How do you grip a surface where acids, bases and small greasy patches sit side by side? That is the problem posed by this site on an Actinomycetes (S)-ureidoglycine aminohydrolase cupin domain-containing protein. Its strands and loops mix valine, alanine and threonine with aspartate and arginine, so a binder has both shape and charge to match.

The target sequence, which may be one domain of the protein: MTDHLLAPNAVLQGADVALADNPLAPEDVVAGSPRSGIVSLAAVGDTEVGVWELGVGVVQDTEVDEAFVVLSGEATVDFADGTPSLELRAGSIGRLAAGARTTWTVRETLRKVYVA

The starting design, a 79-residue minibinder that meets the site with two helices: SEIEELWEDIKEYYVYLEEAIVETKEQLKNPEEVENPEGLSEEELRAELAARLDRNRKRLPITQVVIDELKKEVEEENQ

Predicted starting complex, target first:
Amino acid sequence: MTDHLLAPNAVLQGADVALADNPLAPEDVVAGSPRSGIVSLAAVGDTEVGVWELGVGVVQDTEVDEAFVVLSGEATVDFADGTPSLELRAGSIGRLAAGARTTWTVRETLRKVYVA
Amino acid sequence: SEIEELWEDIKEYYVYLEEAIVETKEQLKNPEEVENPEGLSEEELRAELAARLDRNRKRLPITQVVIDELKKEVEEENQ
Repeated sequence: MTDHLLAPNAVLQGADVALADNPLAPEDVVAGSPRSGIVSLAAVGDTEVGVWELGVGVVQDTEVDEAFVVLSGEATVDFADGTPSLELRAGSIGRLAAGARTTWTVRETLRKVYVA
Repeated sequence: SEIEELWEDIKEYYVYLEEAIVETKEQLKNPEEVENPEGLSEEELRAELAARLDRNRKRLPITQVVIDELKKEVEEENQ
């Protein structure tokens, strides 16, 4: 275990966590000029807990198996296979399947805590 | 508004996809005329063009879904 911003028996405020730049591949940015950030906070068992953020724009992605809680923002996640869209806002709890091909339409910068 | 700008951007992206699909189909018909600065074999070049075509074709329907979603958001802003 090497880098853990969240020590055992401690707490952080997710809204205040500083993020490292998470460069987006240009071919995945469909609209706008969104910036993304990410930071790993801790390993819990076999999972990583971290914070991720995506700015206003439209971005395509291929997902990993994860659960998440939205802290702030507003976005729609559309699935290429026709799975019903997710509408995300503060407090949303969601799950993404590994390999899902998604399109994120971010209308307000979205920040989430993820477990993957 | 930011949402109107996104809606305009994604409509332009849709046109780009349509044009890229047509262009790539023409390139597959005449691969010997395609610029090949990386020096790919003809087999490798055809595979890359085919993958690009498949990817862009699959992106059209979902791009249309997003266009329609953003249109609704723009219409709601204007009420």

All structures and binding outcomes here are computational predictions, and none has been measured. Each variant is made from, and compared with, the best design so far, called the template.

Q: Tyr13, on the binder's first helix, rests against the target's Val30. How does Y13F stack up against the template on binding?

A: Far behind it, by prediction, and the variant has no reliable bound pose. The swap removes only a hydroxyl, which suggests that a polar group matters here, though the Val30 contact alone does not explain the loss.

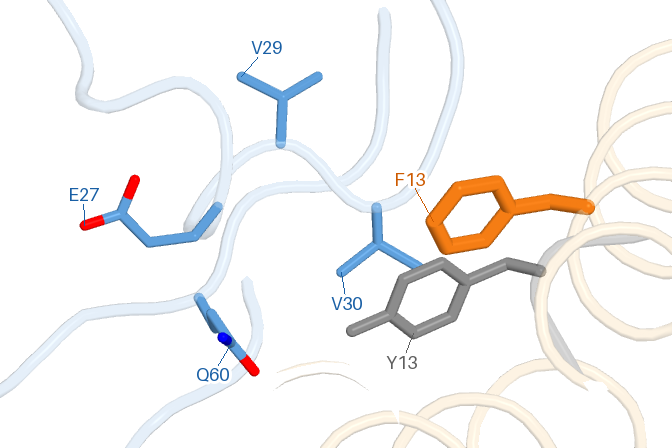
Y13F, with the old side chain in gray, the new one in orange, and target residues Glu27, Val29, Val30 and Gln60 in blue. Throughout, dashed lines are the polar contacts of just the one model drawn; the text counts only contacts that most of the models share.

Q: Glu69, on the binder's second helix, lies near another negative charge, the target's Asp78. Would E69Y make the binder better?

A: Probably not; predicted binding is far worse, with no convincing placement on the target. Removing the repulsion is evidently not enough, and a bulky ring may fit poorly here.

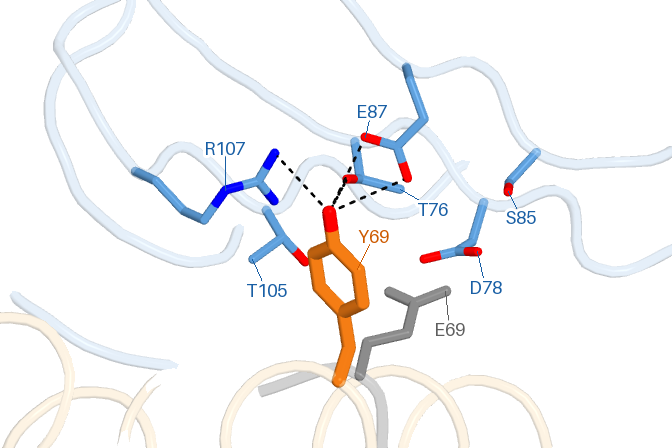
E69Y, with target residues Thr76, Asp78, Thr105 and Arg107.

Q: E69R puts a positive charge in place of that same glutamate beside the target's Asp78. Does it raise, lower or preserve binding?

A: It raises predicted binding greatly. Arg69 forms a salt bridge with the target's Asp78 and leans on its Thr76. Turning repulsion into attraction is the likely reason, and this variant becomes the template.

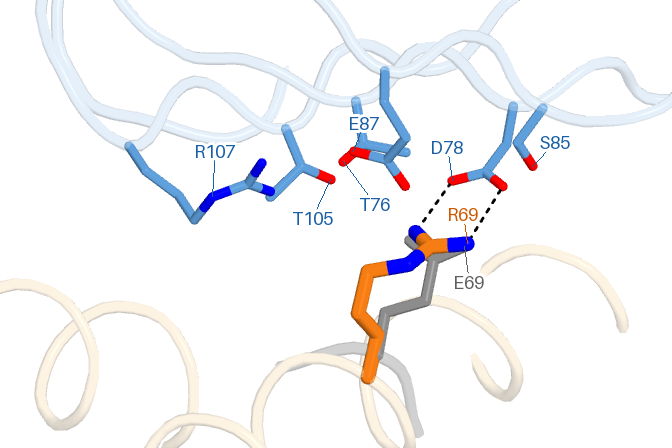
E69R, with target residues Thr76, Asp78, Thr105 and Arg107.

Q: Val66, on the binder's second helix, sits against the target's Val58. Is V66D worth synthesizing for tighter binding?

A: No, it is expected to bind far worse, and no dependable pose emerges. Aspartate probably spoils a nonpolar contact by bringing in a charge that is costly to take out of water.

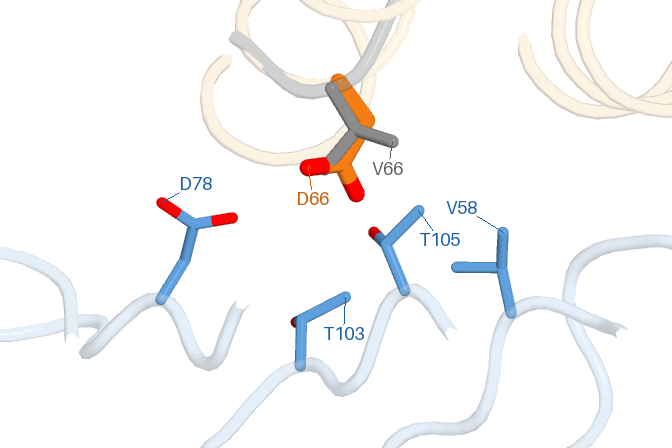
V66D laid onto the template's pose, with target residues Val58, Asp78, Thr103 and Thr105.

Q: On the same binder helix, Lys58 has no steady partner, while Ile62 touches the target's Asp78. How does K58W/I62M compare with the template?

A: It comes out ahead in the prediction, and both swaps carry forward. Trp58 lies against the target's Ala80 and Arg101, and Met62 stretches across its Asp78, Phe79 and Ala80. Elsewhere, the binder's Asp54 gains a salt bridge to target Arg101, and its Thr63 a hydrogen bond to target Gln60, though some other contacts drop away. A broad ring and a flexible chain plausibly cover the surface better, but neither can take the credit alone.

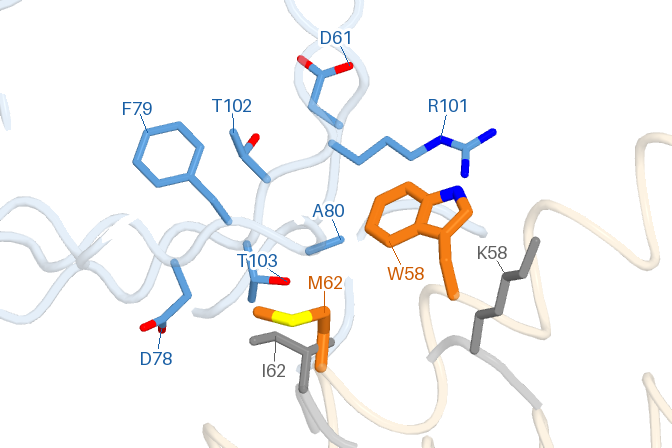
K58W/I62M, with target residues Asp78, Phe79, Ala80 and Arg101.

Q: The binder's Arg59, also on the second helix, forms a salt bridge with the target's Asp28, hydrogen bonds to its Glu27 backbone and touches its Gln60. Would R59Q improve the binder?

A: Probably not; modelled binding is worse. Gln59 hydrogen bonds to the target's Gln60 but loses both acidic partners. A shorter, neutral side chain seems a poor substitute at this spot.

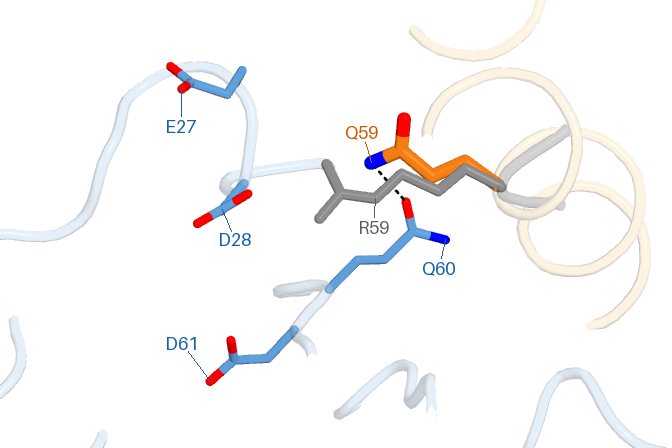
R59Q, with target residues Glu27, Asp28, Gln60 and Asp61.

Q: In this template, the binder's Tyr13 touches the target's Val30 and hydrogen bonds to its Gln60 and Glu27 backbone. Binder Val66 meets target Val58 and Thr103. Does Y13M/V66I raise, lower or preserve binding?

A: It lowers computed binding sharply. Met13 keeps the Val30 contact without the hydrogen bonds, while Ile66 keeps valine's partners and adds the target's Asp78. Lost polar contacts, crowding by isoleucine, or both could be responsible.

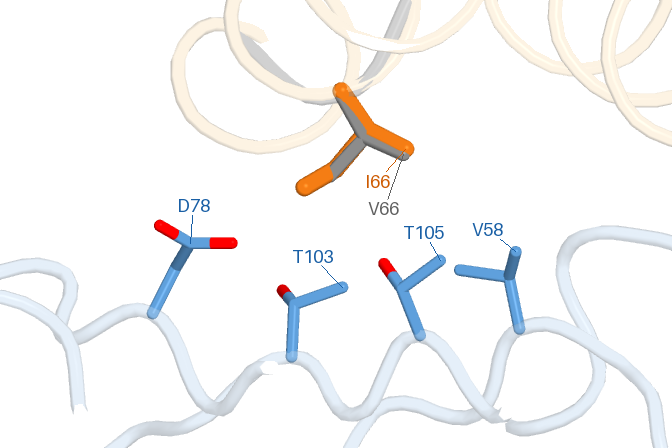
The V66I swap, with target residues Val58, Asp78, Thr103 and Thr105.

Q: Y13H places a smaller ring where the binder's tyrosine meets the target's Glu27, Val30 and Gln60. Is it worth making for tighter binding?

A: Likely yes; predicted binding improves, and this becomes the template. His13 holds on to the target's Val30 but shows neither of tyrosine's hydrogen bonds, so the contacts do not explain the gain. Perhaps a compact polar ring suits this partly polar spot.

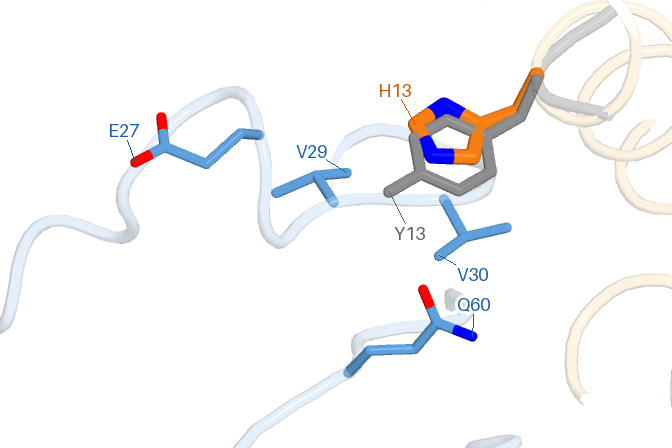
Y13H, with target residues Glu27, Val29, Val30 and Gln60.

Q: The binder's Met62 spans the target's Asp78, Phe79 and Ala80, and binder Arg69 pairs with that aspartate while lying near target Arg107. Where does M62N/R69N stand against the template?

A: Behind it, as modelled. Asn62 touches the target's Ala80 and hydrogen bonds to its Thr103, but Asn69 only grazes Asp78, and binder Val66 loses target Val58. The missing salt bridge and thinner packing may both contribute.

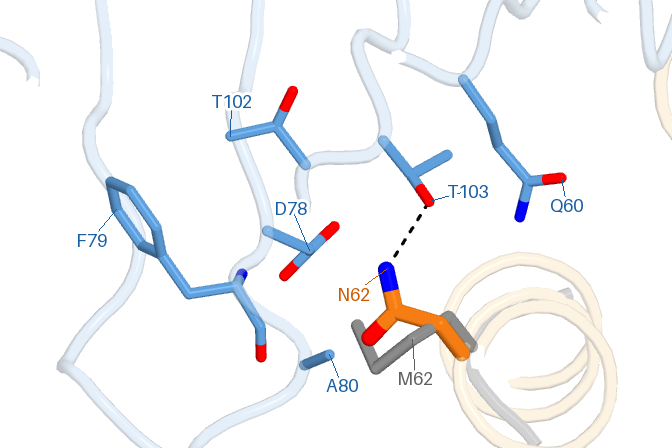
The M62N swap, with target residues Asp78, Phe79, Ala80 and Thr103.

Q: On the binder's second helix, Asp54 pairs with the target's Arg101, and Met62 covers the target from Asp78 to Ala80. Would D54K/M62K make a better binder?

A: Probably not; the prediction is worse. Lys62 still meets the target's Phe79 and Ala80 and hydrogen bonds to the Phe79 backbone, but Lys54 hardly reaches Arg101. Trading a salt bridge for like charges is a plausible cost, although the two swaps cannot be separated.

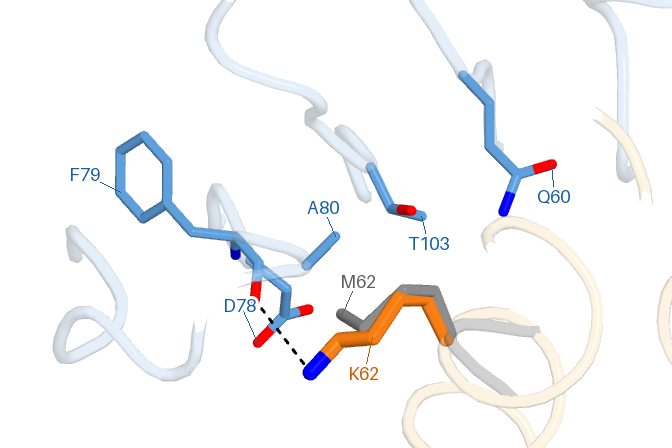
The M62K swap, with target residues Asp78, Phe79 and Ala80.

Q: The binder's His13 rests on the target's Val30, and binder Arg59 engages target Glu27, Asp28 and Gln60. Does H13F/R59K strengthen, weaken or preserve binding?

A: It weakens predicted binding greatly. Phe13 stays on Val30, and Lys59 keeps the salt bridge but loses a hydrogen bond to the target's Gln60 backbone. Binder Trp58 also slips off target Ala80 and Thr102. Phenylalanine fares badly in Y13F too, so lysine may not be the main cause.

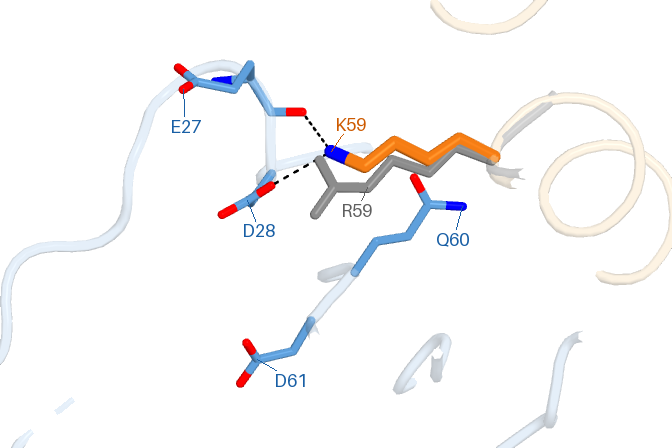
The R59K swap, with target residues Glu27, Asp28, Gln60 and Asp61.

Q: Glu2, at the start of the binder's first helix, makes no lasting contact with the target. Is E2M worth synthesizing for a tighter grip?

A: Probably not; computed binding is about the same, and the template stays. Met2 reaches the target's Val56 and Arg107, but contacts at a helix tip may be too exposed to add much.

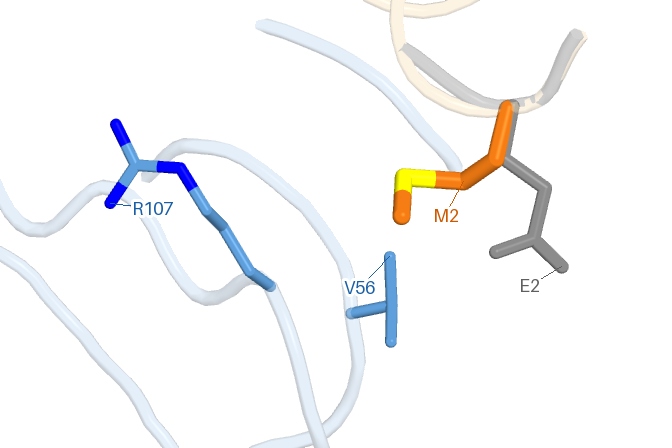
E2M, with target residues Val56 and Arg107.

Q: H13K/R59K replaces both the binder's histidine on target Val30 and its arginine beside target Glu27, Asp28 and Gln60. How does it stack up against the template?

A: Far behind in predicted binding. Lys13 keeps Val30 and hydrogen bonds to the target's Val29 backbone. Lys59 retains the salt bridge but no longer bonds to the target's Glu27 and Gln60 backbones. Charge alone may not replace arginine's branched hydrogen bond donors, though losing the ring at position 13 could matter as much.

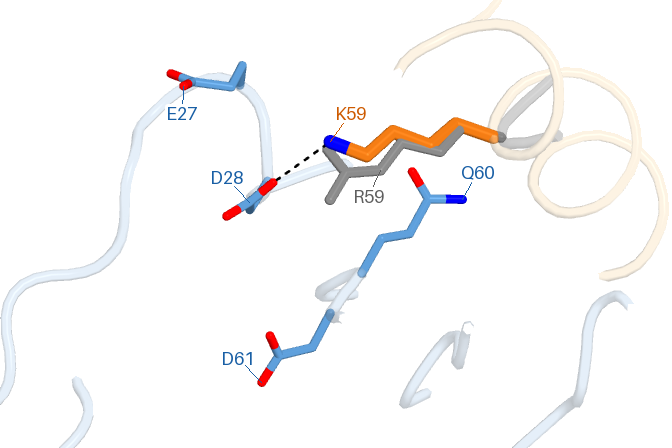
The R59K swap of H13K/R59K, with target residues Glu27, Asp28 and Gln60.

Q: On the binder's first helix, Glu2 has no steady partner and Ile10 presses against the target's Val30. Would E2M/I10A make the binder better?

A: Probably, yes; modelled binding improves, and both swaps join the template. Met2 touches the target's Val56, while Ala10 merely brushes its Val30 and Ala31. Binder His13 gains a hydrogen bond to the target's Val29 backbone. Since E2M alone is neutral, the gain points to I10A, by itself or with Met2. The smaller side chain may let the helix settle against this target loop.

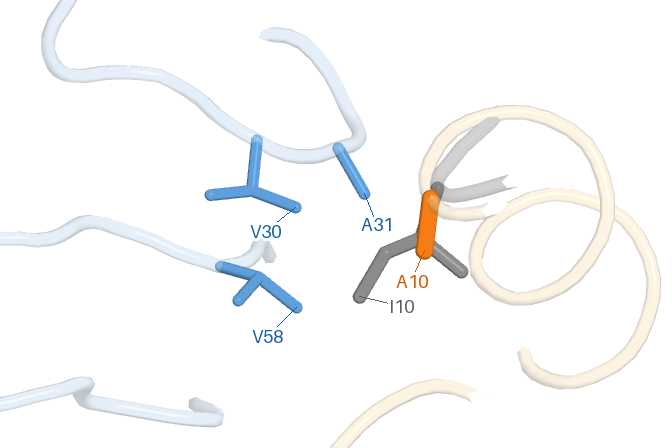
The I10A swap, with target residues Val30, Ala31 and Val58.

Q: The binder's Arg59 still pairs with the target's Asp28, bonds to its Glu27 backbone and contacts its Gln60. Does R59Y raise, lower or preserve binding?

A: It lowers predicted binding by a wide margin. Tyr59 lies against the target's Gln60 and Arg101 and hydrogen bonds to its Asp61 backbone. Binder Arg55 takes over the Asp28 salt bridge, while His13 loses its bond to target Val29. The new contacts apparently cannot replace the network around Arg59.

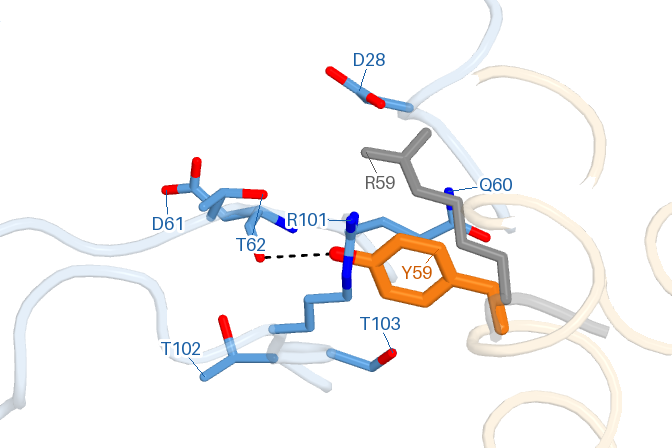
R59Y, with target residues Asp28, Gln60, Asp61 and Arg101.

Q: Ile3, on the binder's first helix, lies along the target's Arg107. Is I3F worth making if the goal is tighter binding?

A: Probably not; binding is expected to stay about level, so the template is unchanged. Phe3 meets the same arginine, while the binder's Glu73 loses its salt bridge to it. The larger ring seems to offer no net benefit.

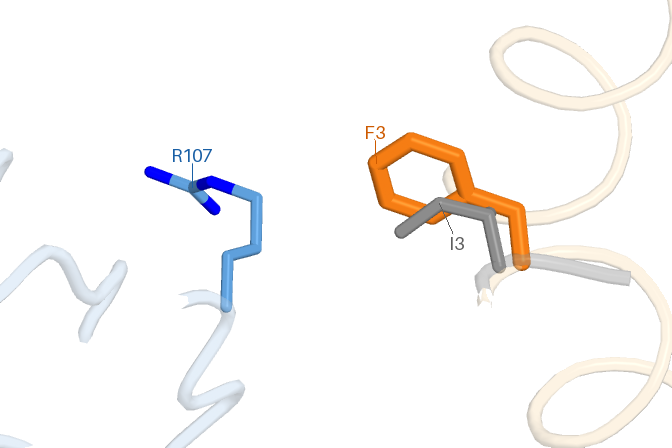
I3F, with target residue Arg107.

The best design overall carries E2M/I10A/Y13H/K58W/I62M/E69R. It is predicted to bind far better than the start, with a confidently modelled interface.

Its sequence: SMIEELWEDAKEHYVYLEEAIVETKEQLKNPEEVENPEGLSEEELRAELAARLDRNRWRLPMTQVVIDRLKKEVEEENQ

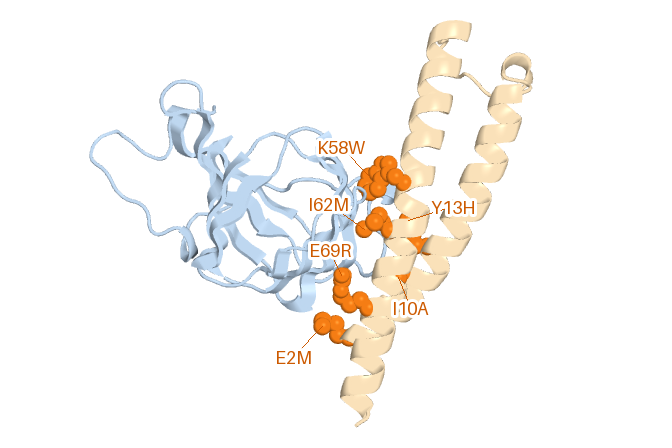
The whole final complex, with the target in pale blue, the binder in pale orange, and side chains that differ from the start as orange spheres.

For this target, the predictions favor matched charges along the binder's second helix. Arg69 faces the target's Asp78 and Arg59 its Asp28 and Glu27 backbone, while binder Asp54 and Glu73 pair with target Arg101 and Arg107. Among these charges, the models favor nonpolar packing: Val66 against the target's Val58, and Trp58 together with Met62 around its Ala80.

On the binder's first helix, they favor a polar ring at position 13, histidine ahead of tyrosine, and a small residue at position 10 beside the target's Val30 loop, where binder Leu6 and Asp9 also make contact. Positions 2 and 3 look more forgiving. The choices to avoid, by these predictions, are phenylalanine at 13, glutamine or tyrosine at 59, aspartate at 66, and glutamate or tyrosine at 69. Lysine at 59 and polar replacements for Met62 also look unpromising, though they appear only alongside other swaps.